Scientist: What is the target, and where does the antibody sit on it?

Colleague: The target is KhpA, a bacterial RNA-binding protein. The modelled site spans a helical surface, the neighbouring strands and their connecting loops. All structures and binding effects here are computed estimates that would need confirming by experiment.

Scientist: The target sequence is: MRYFLELVLQRLIRHPDDVDLRQIEETGHTTFQISVHPEDIGRVIGRNGKTINAIRGVLNAAGSRSDTRVTVQLFENSAA

The starting antibody Fv, numbered sequentially along each chain, is: VH: QVQLQESGAGLVKPSETLSLTCGVAGGSISDYDWSWIRQPPGKGLEWIGEILIFGVTNYNPSLKSRVTISVDTSKSQFSLKLSSVTAADTAVYYCARLFEELEAPAGLDYWGQGTLVTVSS VL: DIQMTQSPSILSASVGDRVTITCRASQSISNFLAWYQQKPGKAPTLVIYDASTLQSGVPSRFSGTESGTEFTLTISSLQPDDFATYYCQQLHSTHLTFGQGTKLEIK

This is the structural model for those sequences.
């Protein structure tokens, strides 16, 4: 799951040095917290949220095999 | 603006298959996750299962061996099949949309009106 | 499976009262908790999601809080329209478990 998300982000973003990807594992739930440069937020979300929704769908397809729900949290890097 | 409506037979014989369809109007079926929930008369809500945007299904473990949820995007519908029914499966059946925001799963924000299915000989 | 235990099962109150309904999860569920209102003969309606965020169109007298695995729905000044059954639901796992419900009745 993590490797897929890293590959997708590399193709979407223009500010790779500002990416922070955290993975939080809980029983039955995995959360990916994605912090990107403000200029990259729109590219990760996509028109009408279609890009981020597709990312969530693929991650949940992978997580379902191990009875794990996957949540994707996207936020701007505000600590600039 | 999104509207959901359950349809199907209201009476099912024991040991047969309960089959319901939820029609989705006013929204894109392929962009959301969809759920089936039931409520026996006078009792609480029981989650049956869901189908996610790429056809991934998750089912209530107590029902998993008997449940199939599917989607037909060309008809803007998703469906529930519950096999080998007994009187314990008598309930109002609801379809619903799961809305997830970027920061968290949200909840079931649109529900159908519900349809009573009675299992009786 | 994550068990969701609601309390009380029945709550009697008067118009104008402040009421609280509690839901406890059997394990950590983060803030992946929703509250629903259901009136007799009707489908449930979403009241609160993410434990504390009001759904659009829900009056501000409704609020949600969390502390560890304990989640609370509060109605600050009960109105006649608020007499209904309330359910919590966890959205943390692949089995989206409901609480057993709390019936809020007129005293």
């Amino acid at each position: 799951m993590r490797y897929f998300l890293e590959l997708v982000l590399q193709r979407l973003i223009r500010h790779p040095d500002d990416v922070d990807l955290r993975q939080i594992e809980e029983t039955g739930h995995t959360t990916f917290q994605i912090s990107v440069h403000p200029e990259d937020i729109g590219r990760v979300i996509g028109r009408n949220g279609k890009t981020i929704n597709a990312i969530r769908g693929v991650l949940n397809a992978a997580g379902s095999r191990s009875d794990t729900r996957v949540t994707v949290q996207l936020f701007e890097n505000s600590a600039a | 603006q999104v509207q959901l409506q359950e349809s199907g037979a209201g009476l099912v014989k024991p040991s047969e298959t309960l089959s319901l369809t939820c029609g989705v109007a006013g929204g894109s079926i392929s962009d959301y996750d969809w759920s089936w929930i039931r409520q026996p008369p006078g009792k609480g809500l029981e989650w049956i299962g869901e189908i996610l945007i790429f056809g991934v299904t998750n089912y209530n473990p107590s029902l998993k061996s008997r449940v199939t949820i599917s989607v037909d995007t060309s008809k803007s519908q998703f469906s529930l099949k519950l096999s080998s029914v007994t009187a314990a499966d008598t309930a109002v059946y609801y379809c619903a949309r799961l809305f997830e925001e970027l920061e968290a799963p949200a909840g079931l924000d649109y529900w159908g009106q519900g349809t009573l299915v009675t299992v009786s000989s | 499976d994550i068990q969701m235990t609601q309390s009380p099962s029945i709550l009697s109150a008067s118009v104008g009262d402040r009421v609280t309904i509690t839901c406890r999860a059997s394990q950590s569920i983060s803030n992946f908790l929703a509250w629903y209102q259901q009136k007799p003969g009707k489908a449930p309606t979403l009241v609160i999601y993410d434990a504390s965020t009001l759904q659009s169109g829900v009056p501000s007298r409704f609020s949600g809080t969390e502390s560890g695995t304990e989640f609370t729905l509060t109605i600050s000044s009960l109105q006649p329209d608020d007499f209904a059954t309330y359910y919590c639901q966890q959205l943390h796992s692949t089995h989206l478990t409901f609480g057993q419900g709390t019936k809020l009745e007129i005293k």

What happens with arginine in place of light Asn31?

Colleague: The mutant scores about level with the start, so the substitution is not kept. Neither side chain at this CDR-L1 position makes a lasting contact with the target.

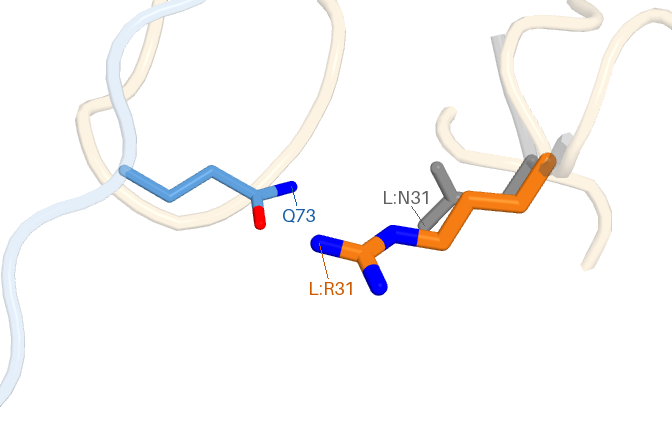
Arginine (orange) in place of light Asn31 (gray) is shown with target Gln73 (blue), the colours used for new, old and target residues in every close-up. Here and below, any dashes link polar atoms that lie close in one sampled model; the text goes by what most predictions agree on, which may be fewer bonds.

Scientist: How about tyrosine in place of heavy Ile53, tryptophan in place of heavy Phe54 and threonine in place of light His92?

Colleague: That is a far poorer predicted binder, and the start stays. The original CDR-H2 pair rests against target Asn53, Ala54, Gly57 and Val58, while light His92 hydrogen-bonds to target Glu26 and His29. The mutant cannot be placed reliably. Larger rings may crowd the helix, but no single substitution can be blamed.

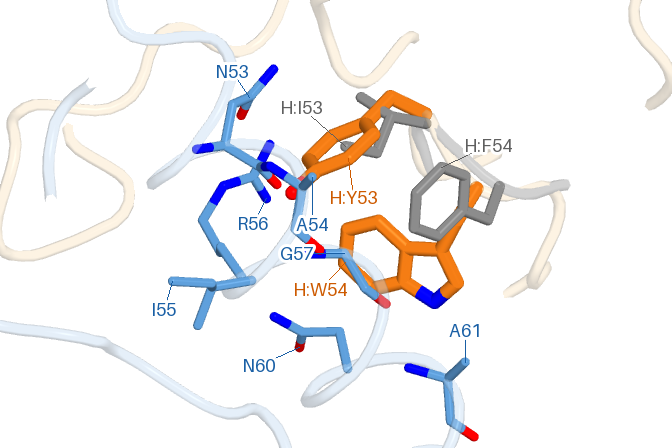
Tryptophan in place of heavy Phe54 and tyrosine in place of heavy Ile53 are overlaid on the earlier pose, beside target Asn53, Ala54 and Gly57.

Scientist: And arginine in place of light Ser28?

Colleague: Predicted binding hardly changes, so serine stays. It only grazes target Glu26, and arginine finds no steady partner despite that nearby acid. Light His92 trades its hydrogen bond to Glu26 for one to the backbone of target Thr27.

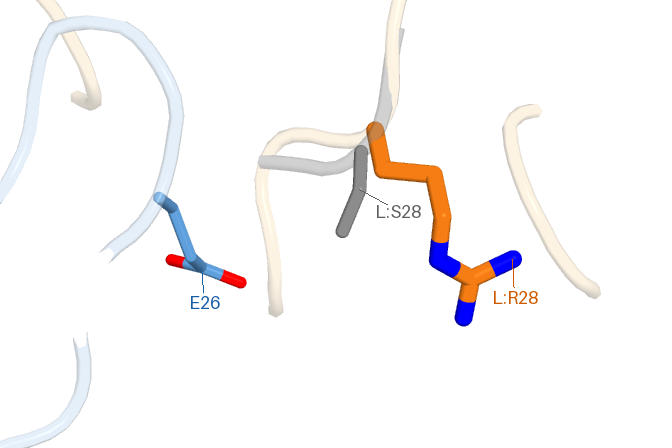
Arginine in place of light Ser28 is shown with target Glu26.

Scientist: What does glutamine in place of heavy Glu100 do?

Colleague: It is predicted to strengthen binding, giving a new best design so far. This CDR-H3 residue still lies against target Arg56 but loses their salt bridge, and light His92 loses its bond to target Glu26. The contacts do not explain the gain, though a neutral amide may be easier to bury than a charge.

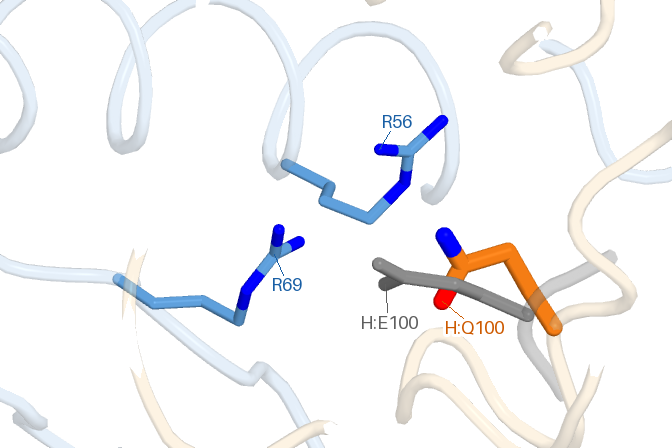
Glutamine in place of heavy Glu100 appears with target Arg56 and Arg69.

Scientist: Suppose we add glycine in place of heavy Glu101, leucine in place of heavy Pro105 and isoleucine in place of heavy Ala106.

Colleague: This mutant scores above the best design so far, and all three carry forward. Heavy Glu101 has no stable contact, whereas Gly101 and its neighbour Gln100 both hydrogen-bond through their backbones to target Arg56. Heavy Leu102 gains a backbone pairing with target Leu74, and light His92 regains target Glu26. Heavy position 105 remains marginal and 106 out of contact, while heavy Asp33 and Asn58 lose their links to target Arg56 and Ser64. Glycine may let the loop settle closer, but its effect is not isolated.

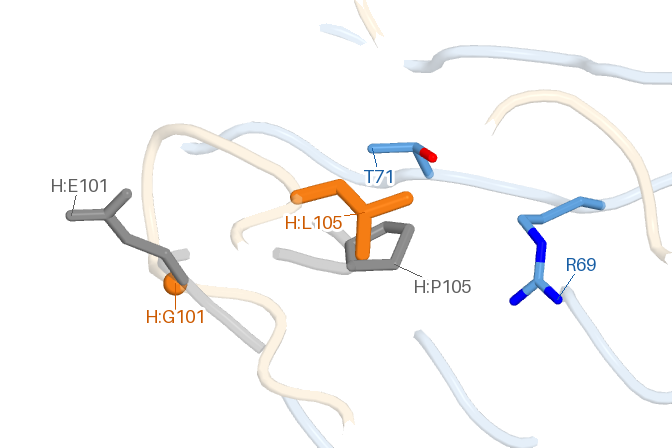
Leucine in place of heavy Pro105 and glycine in place of heavy Glu101 are shown with target Arg69 and Thr71.

Scientist: What about arginine in place of heavy Glu50, tyrosine in place of heavy Val56 and methionine in place of light Ser93?

Colleague: It is far inferior by the score and is dropped. Beforehand, target Arg69 has a salt bridge with heavy Glu50 and a hydrogen bond with the backbone of light Ser93, and heavy Val56 touches target Ala61. The mutant has no dependable pose, so repulsion between the arginines is only a plausible contributor.

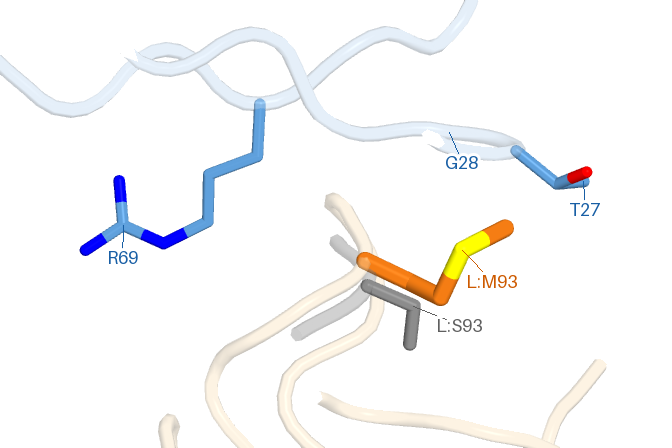
Methionine in place of light Ser93 is shown with target Thr27, Gly28 and Arg69.

Scientist: And tyrosines in place of heavy Ile53, heavy Leu102 and light Ser28?

Colleague: Together they leave predicted binding about the same, and none is kept. Heavy Tyr53 adds contact with target Ala54, heavy Tyr102 reaches target Gly49 and Ile52, and light Tyr28 leans on target Glu26. Touching more of the surface brings no evident benefit here.

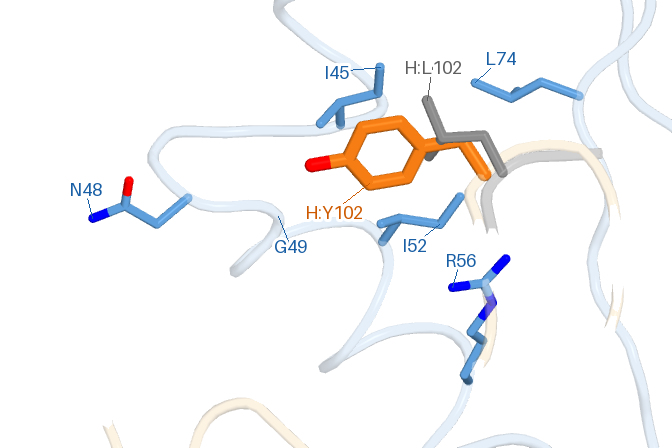
Tyrosine in place of heavy Leu102 appears with target Ile45, Gly49, Ile52 and Leu74.

Scientist: How does arginine in place of heavy Glu103 fare?

Colleague: It scores on a par with the best design so far, which keeps glutamate. Both side chains lie against target Phe75. Arginine adds hydrogen bonds to target Gln73 and the Leu74 backbone, but these may merely replace bonds to water.

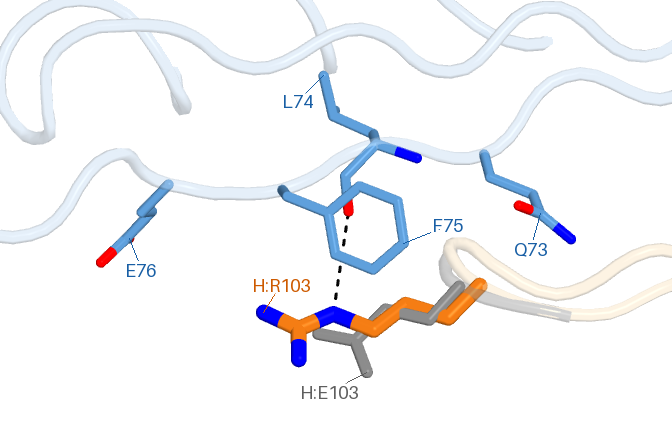
Arginine in place of heavy Glu103 is shown with target Gln73, Leu74 and Phe75.

Scientist: What of isoleucine in place of heavy Leu102?

Colleague: It is an equivalent predicted binder, so leucine stays. Both touch target Ile45 and pair with the backbone of target Leu74, and isoleucine adds some packing there. A backbone bond can plausibly accommodate several hydrophobic side chains.

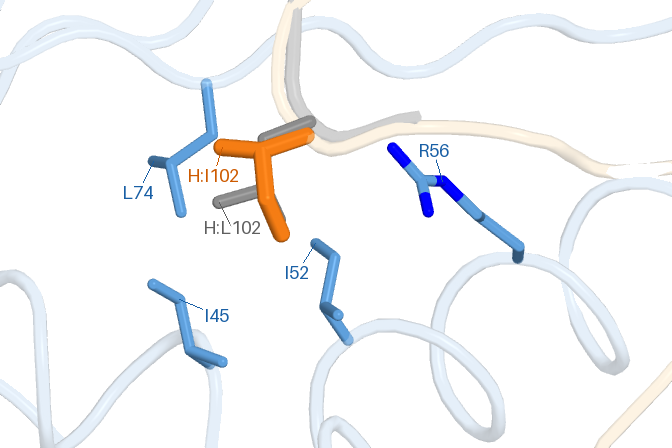
Isoleucine in place of heavy Leu102 appears with target Ile45, Ile52 and Leu74.

Scientist: Take methionine in place of heavy Leu98, valine in place of heavy Gly101 and serine in place of light Phe32.

Colleague: That combination is predicted to weaken binding greatly and is set aside. None of the new residues holds a steady contact. The backbone bonds from heavy positions 100 to 102 to target Arg56 and Leu74 disappear, as does the packing of light Phe32 against target His29 and Thr71. Side-chain bonds gained elsewhere apparently cannot compensate. Valine may distort CDR-H3, though losing the aromatic ring could matter too.

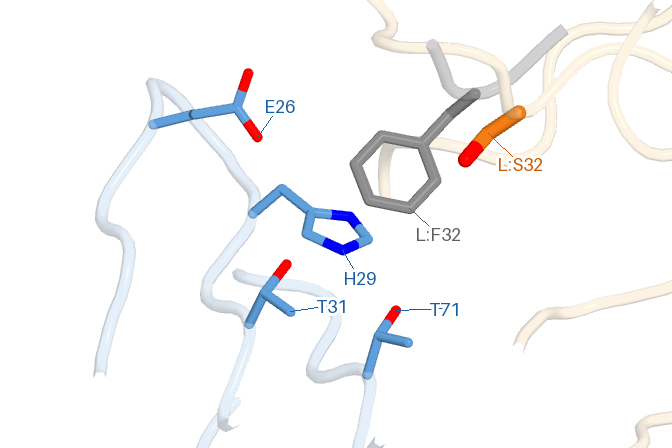
Serine in place of light Phe32 is shown with target His29 and Thr71.

Scientist: What happens with glycine in place of heavy Phe54?

Colleague: The mutant is a better predicted binder and becomes the best design so far. The ring's packing against target Ala54, Gly57 and Val58 shrinks to a faint touch on Gly57, and light Phe32 leaves target Thr71. However, the backbone of heavy Ile53 now hydrogen-bonds to target Asn60, and heavy Val56 settles against target Asn60 and Ser64. A small, flexible residue probably lets CDR-H2 fit the helix more closely.

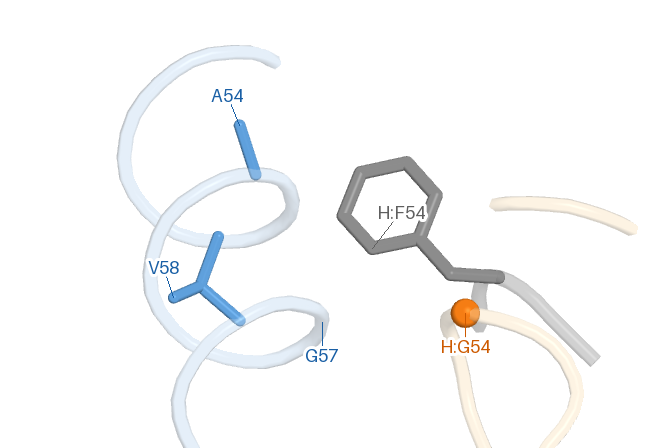
Glycine in place of heavy Phe54 appears with target Ala54, Gly57 and Val58.

Scientist: And histidine in place of heavy Tyr32?

Colleague: There is no appreciable change by the score, and tyrosine stays. Neither ring engages the target steadily from this CDR-H1 position, although heavy Leu105 loses contact with target Thr71.

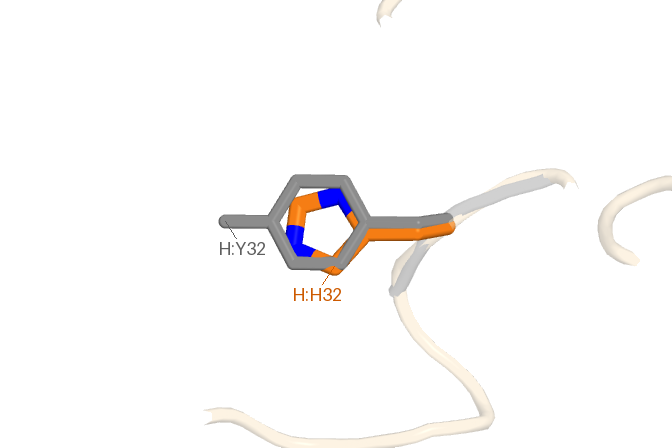
Histidine in place of heavy Tyr32 is shown with no target residue near enough to draw.

Scientist: How about phenylalanine in place of heavy Leu52?

Colleague: It scores below the best design so far and is not kept. The ring still meets target Asn60, but heavy Ile53 loses its backbone bond to that residue, and heavy Val56 comes away from target Asn60 and Ser64. The extra bulk seems to unseat its neighbours.

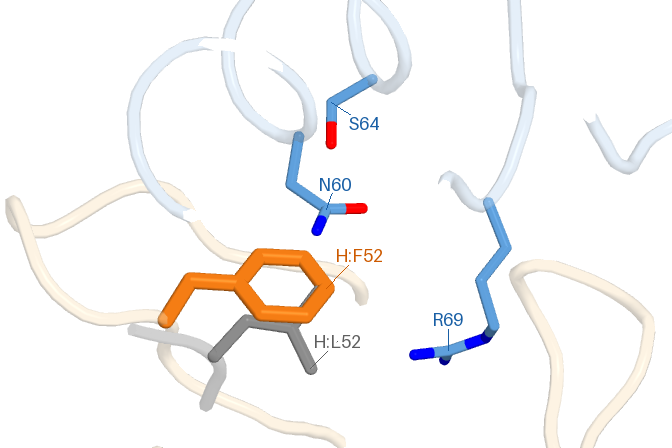
Phenylalanine in place of heavy Leu52 appears with target Asn60, Ser64 and Arg69.

Scientist: What does isoleucine in place of heavy Asp33 do?

Colleague: It is predicted to weaken binding, so aspartate stays. Aspartate only brushes target Asn60, and isoleucine only brushes target Arg69. The cost may be indirect, since heavy Gln100 loses both its packing against target Thr71 and its bond to the backbone of target Val72.

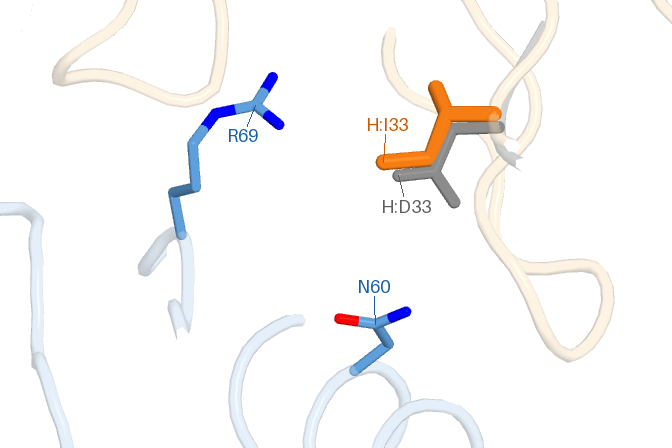
Isoleucine in place of heavy Asp33 is shown with target Asn60 and Arg69.

Scientist: Consider asparagine in place of heavy Ile53, tyrosine in place of heavy Val56 and histidine in place of light Phe32.

Colleague: This is a poorer predicted binder, and none carries forward. The new asparagine bonds to the backbone of target Asn53, and tyrosine lies along target Ala61, Ser64 and Arg65, but both positions let go of target Asn60. Histidine preserves the contact with target His29. Losing Asn60 may be the cost, though the substitutions cannot be separated.

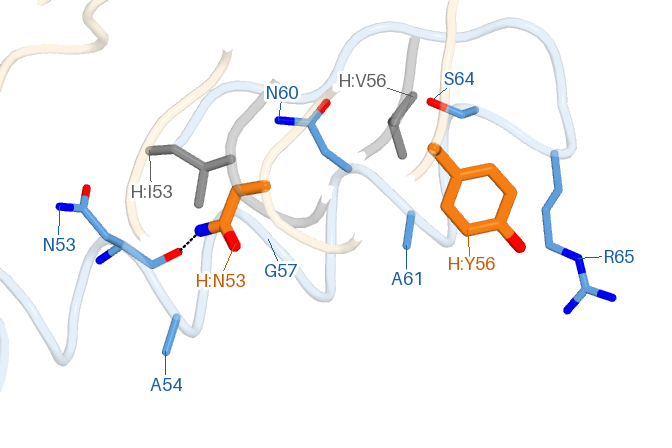
Tyrosine in place of heavy Val56 and asparagine in place of heavy Ile53 appear with target Asn53, Asn60, Ser64 and Arg65.

Scientist: And lysine in place of heavy Glu50?

Colleague: The mutant scores far below the best design so far, so glutamate stays. The salt bridge to target Arg69 gives way to two positive charges close together, and heavy Ile53 and Val56 lose their hold on target Asn60. Repulsion is the likely cause, which also fits the earlier mutant carrying arginine here.

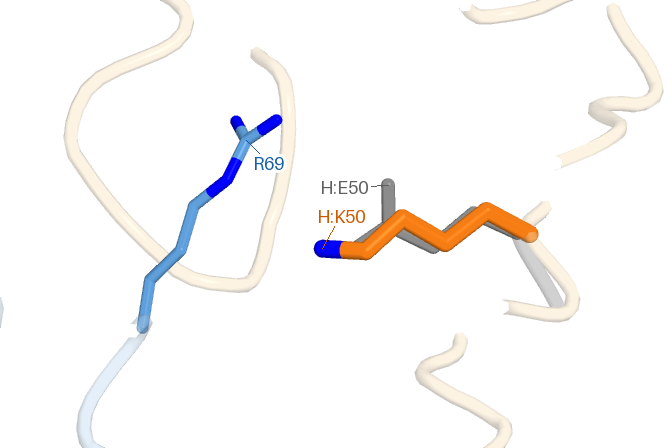
Lysine in place of heavy Glu50 is shown with target Arg69.

Scientist: What about glycine in place of heavy Leu52, isoleucine in place of heavy Leu102 and tyrosine in place of heavy Glu103?

Colleague: By the score it is inferior, and it is dropped. Tyrosine gains packing against target Leu74 and a hydrogen bond to target Glu76, and isoleucine keeps the backbone pairing. Glycine, however, gives up target Asn60, and so does heavy Ile53. Since the isoleucine alone is neutral in an earlier design, suspicion falls on the other two, especially glycine.

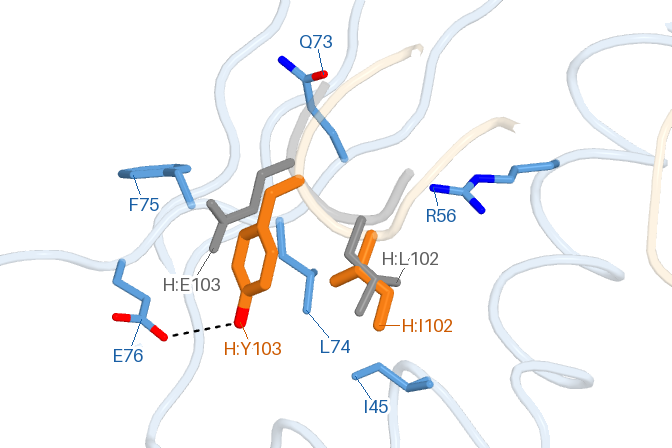
Isoleucine in place of heavy Leu102 and tyrosine in place of heavy Glu103 appear with target Ile45, Leu74 and Glu76.

Scientist: How does phenylalanine in place of heavy Asp33 fare?

Colleague: It makes a poorer predicted binder and is not kept. The ring presses against target Asn60, which aspartate hardly reaches, while heavy Leu52 and Ile53 lose their contacts with it. The ring appears to displace more useful partners.

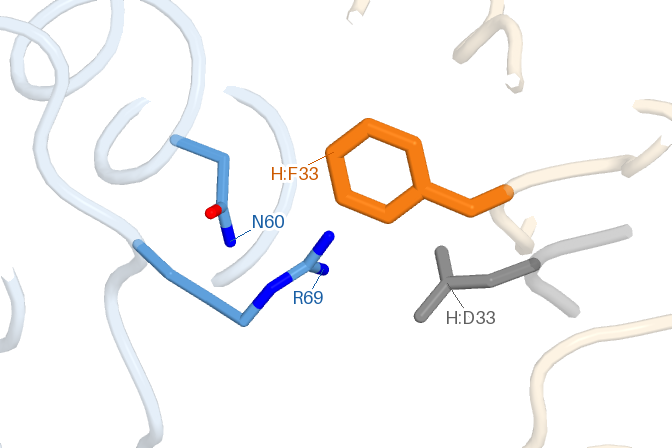
Phenylalanine in place of heavy Asp33 is shown with target Asn60 and Arg69.

Scientist: Which design ranks highest overall?

Colleague: The one with heavy Gly54, Gln100, Gly101, Leu105 and Ile106. It is a far better predicted binder than the start, and its interface is modelled with confidence. Its sequence is: VH: QVQLQESGAGLVKPSETLSLTCGVAGGSISDYDWSWIRQPPGKGLEWIGEILIGGVTNYNPSLKSRVTISVDTSKSQFSLKLSSVTAADTAVYYCARLFQGLEALIGLDYWGQGTLVTVSS VL: DIQMTQSPSILSASVGDRVTITCRASQSISNFLAWYQQKPGKAPTLVIYDASTLQSGVPSRFSGTESGTEFTLTISSLQPDDFATYYCQQLHSTHLTFGQGTKLEIK

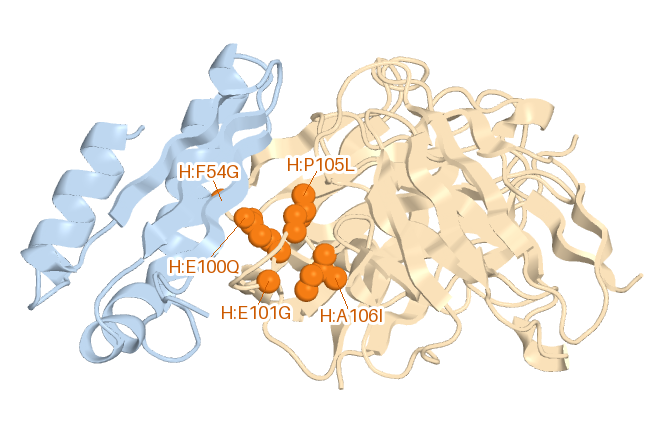
The whole complex shows the target in pale blue and the antibody in pale orange, with side chains that differ from the start as orange spheres.

Scientist: So what does this target want from a binder?

Colleague: The predictions favor an acid at heavy 50, facing target Arg69. Along the helix, they favor medium aliphatic residues at heavy 52, 53 and 56 with glycine at 54, an arrangement that gathers around target Asn60. In CDR-H3, heavy Gln100 and Gly101 offer their backbones to target Arg56, while a hydrophobic residue at heavy 102 covers target Ile45 and pairs with Leu74. The light chain supplies a ring at 32 against target His29, His92 bonding to target Glu26 and His29, and Ser93, Thr94 and Leu96 around target Arg69.

The predictions disfavor a positive charge at heavy 50, an aromatic ring at heavy 52 and hydrophobic replacements for heavy Asp33. Less certainly, because the evidence comes from combined substitutions, they argue against stripping the side chain from heavy 52 or the ring from light 32, or putting a branched residue at heavy 101. Overall, they favor preserving the backbone hydrogen bonds of the heavy loops over adding bulk for extra contact.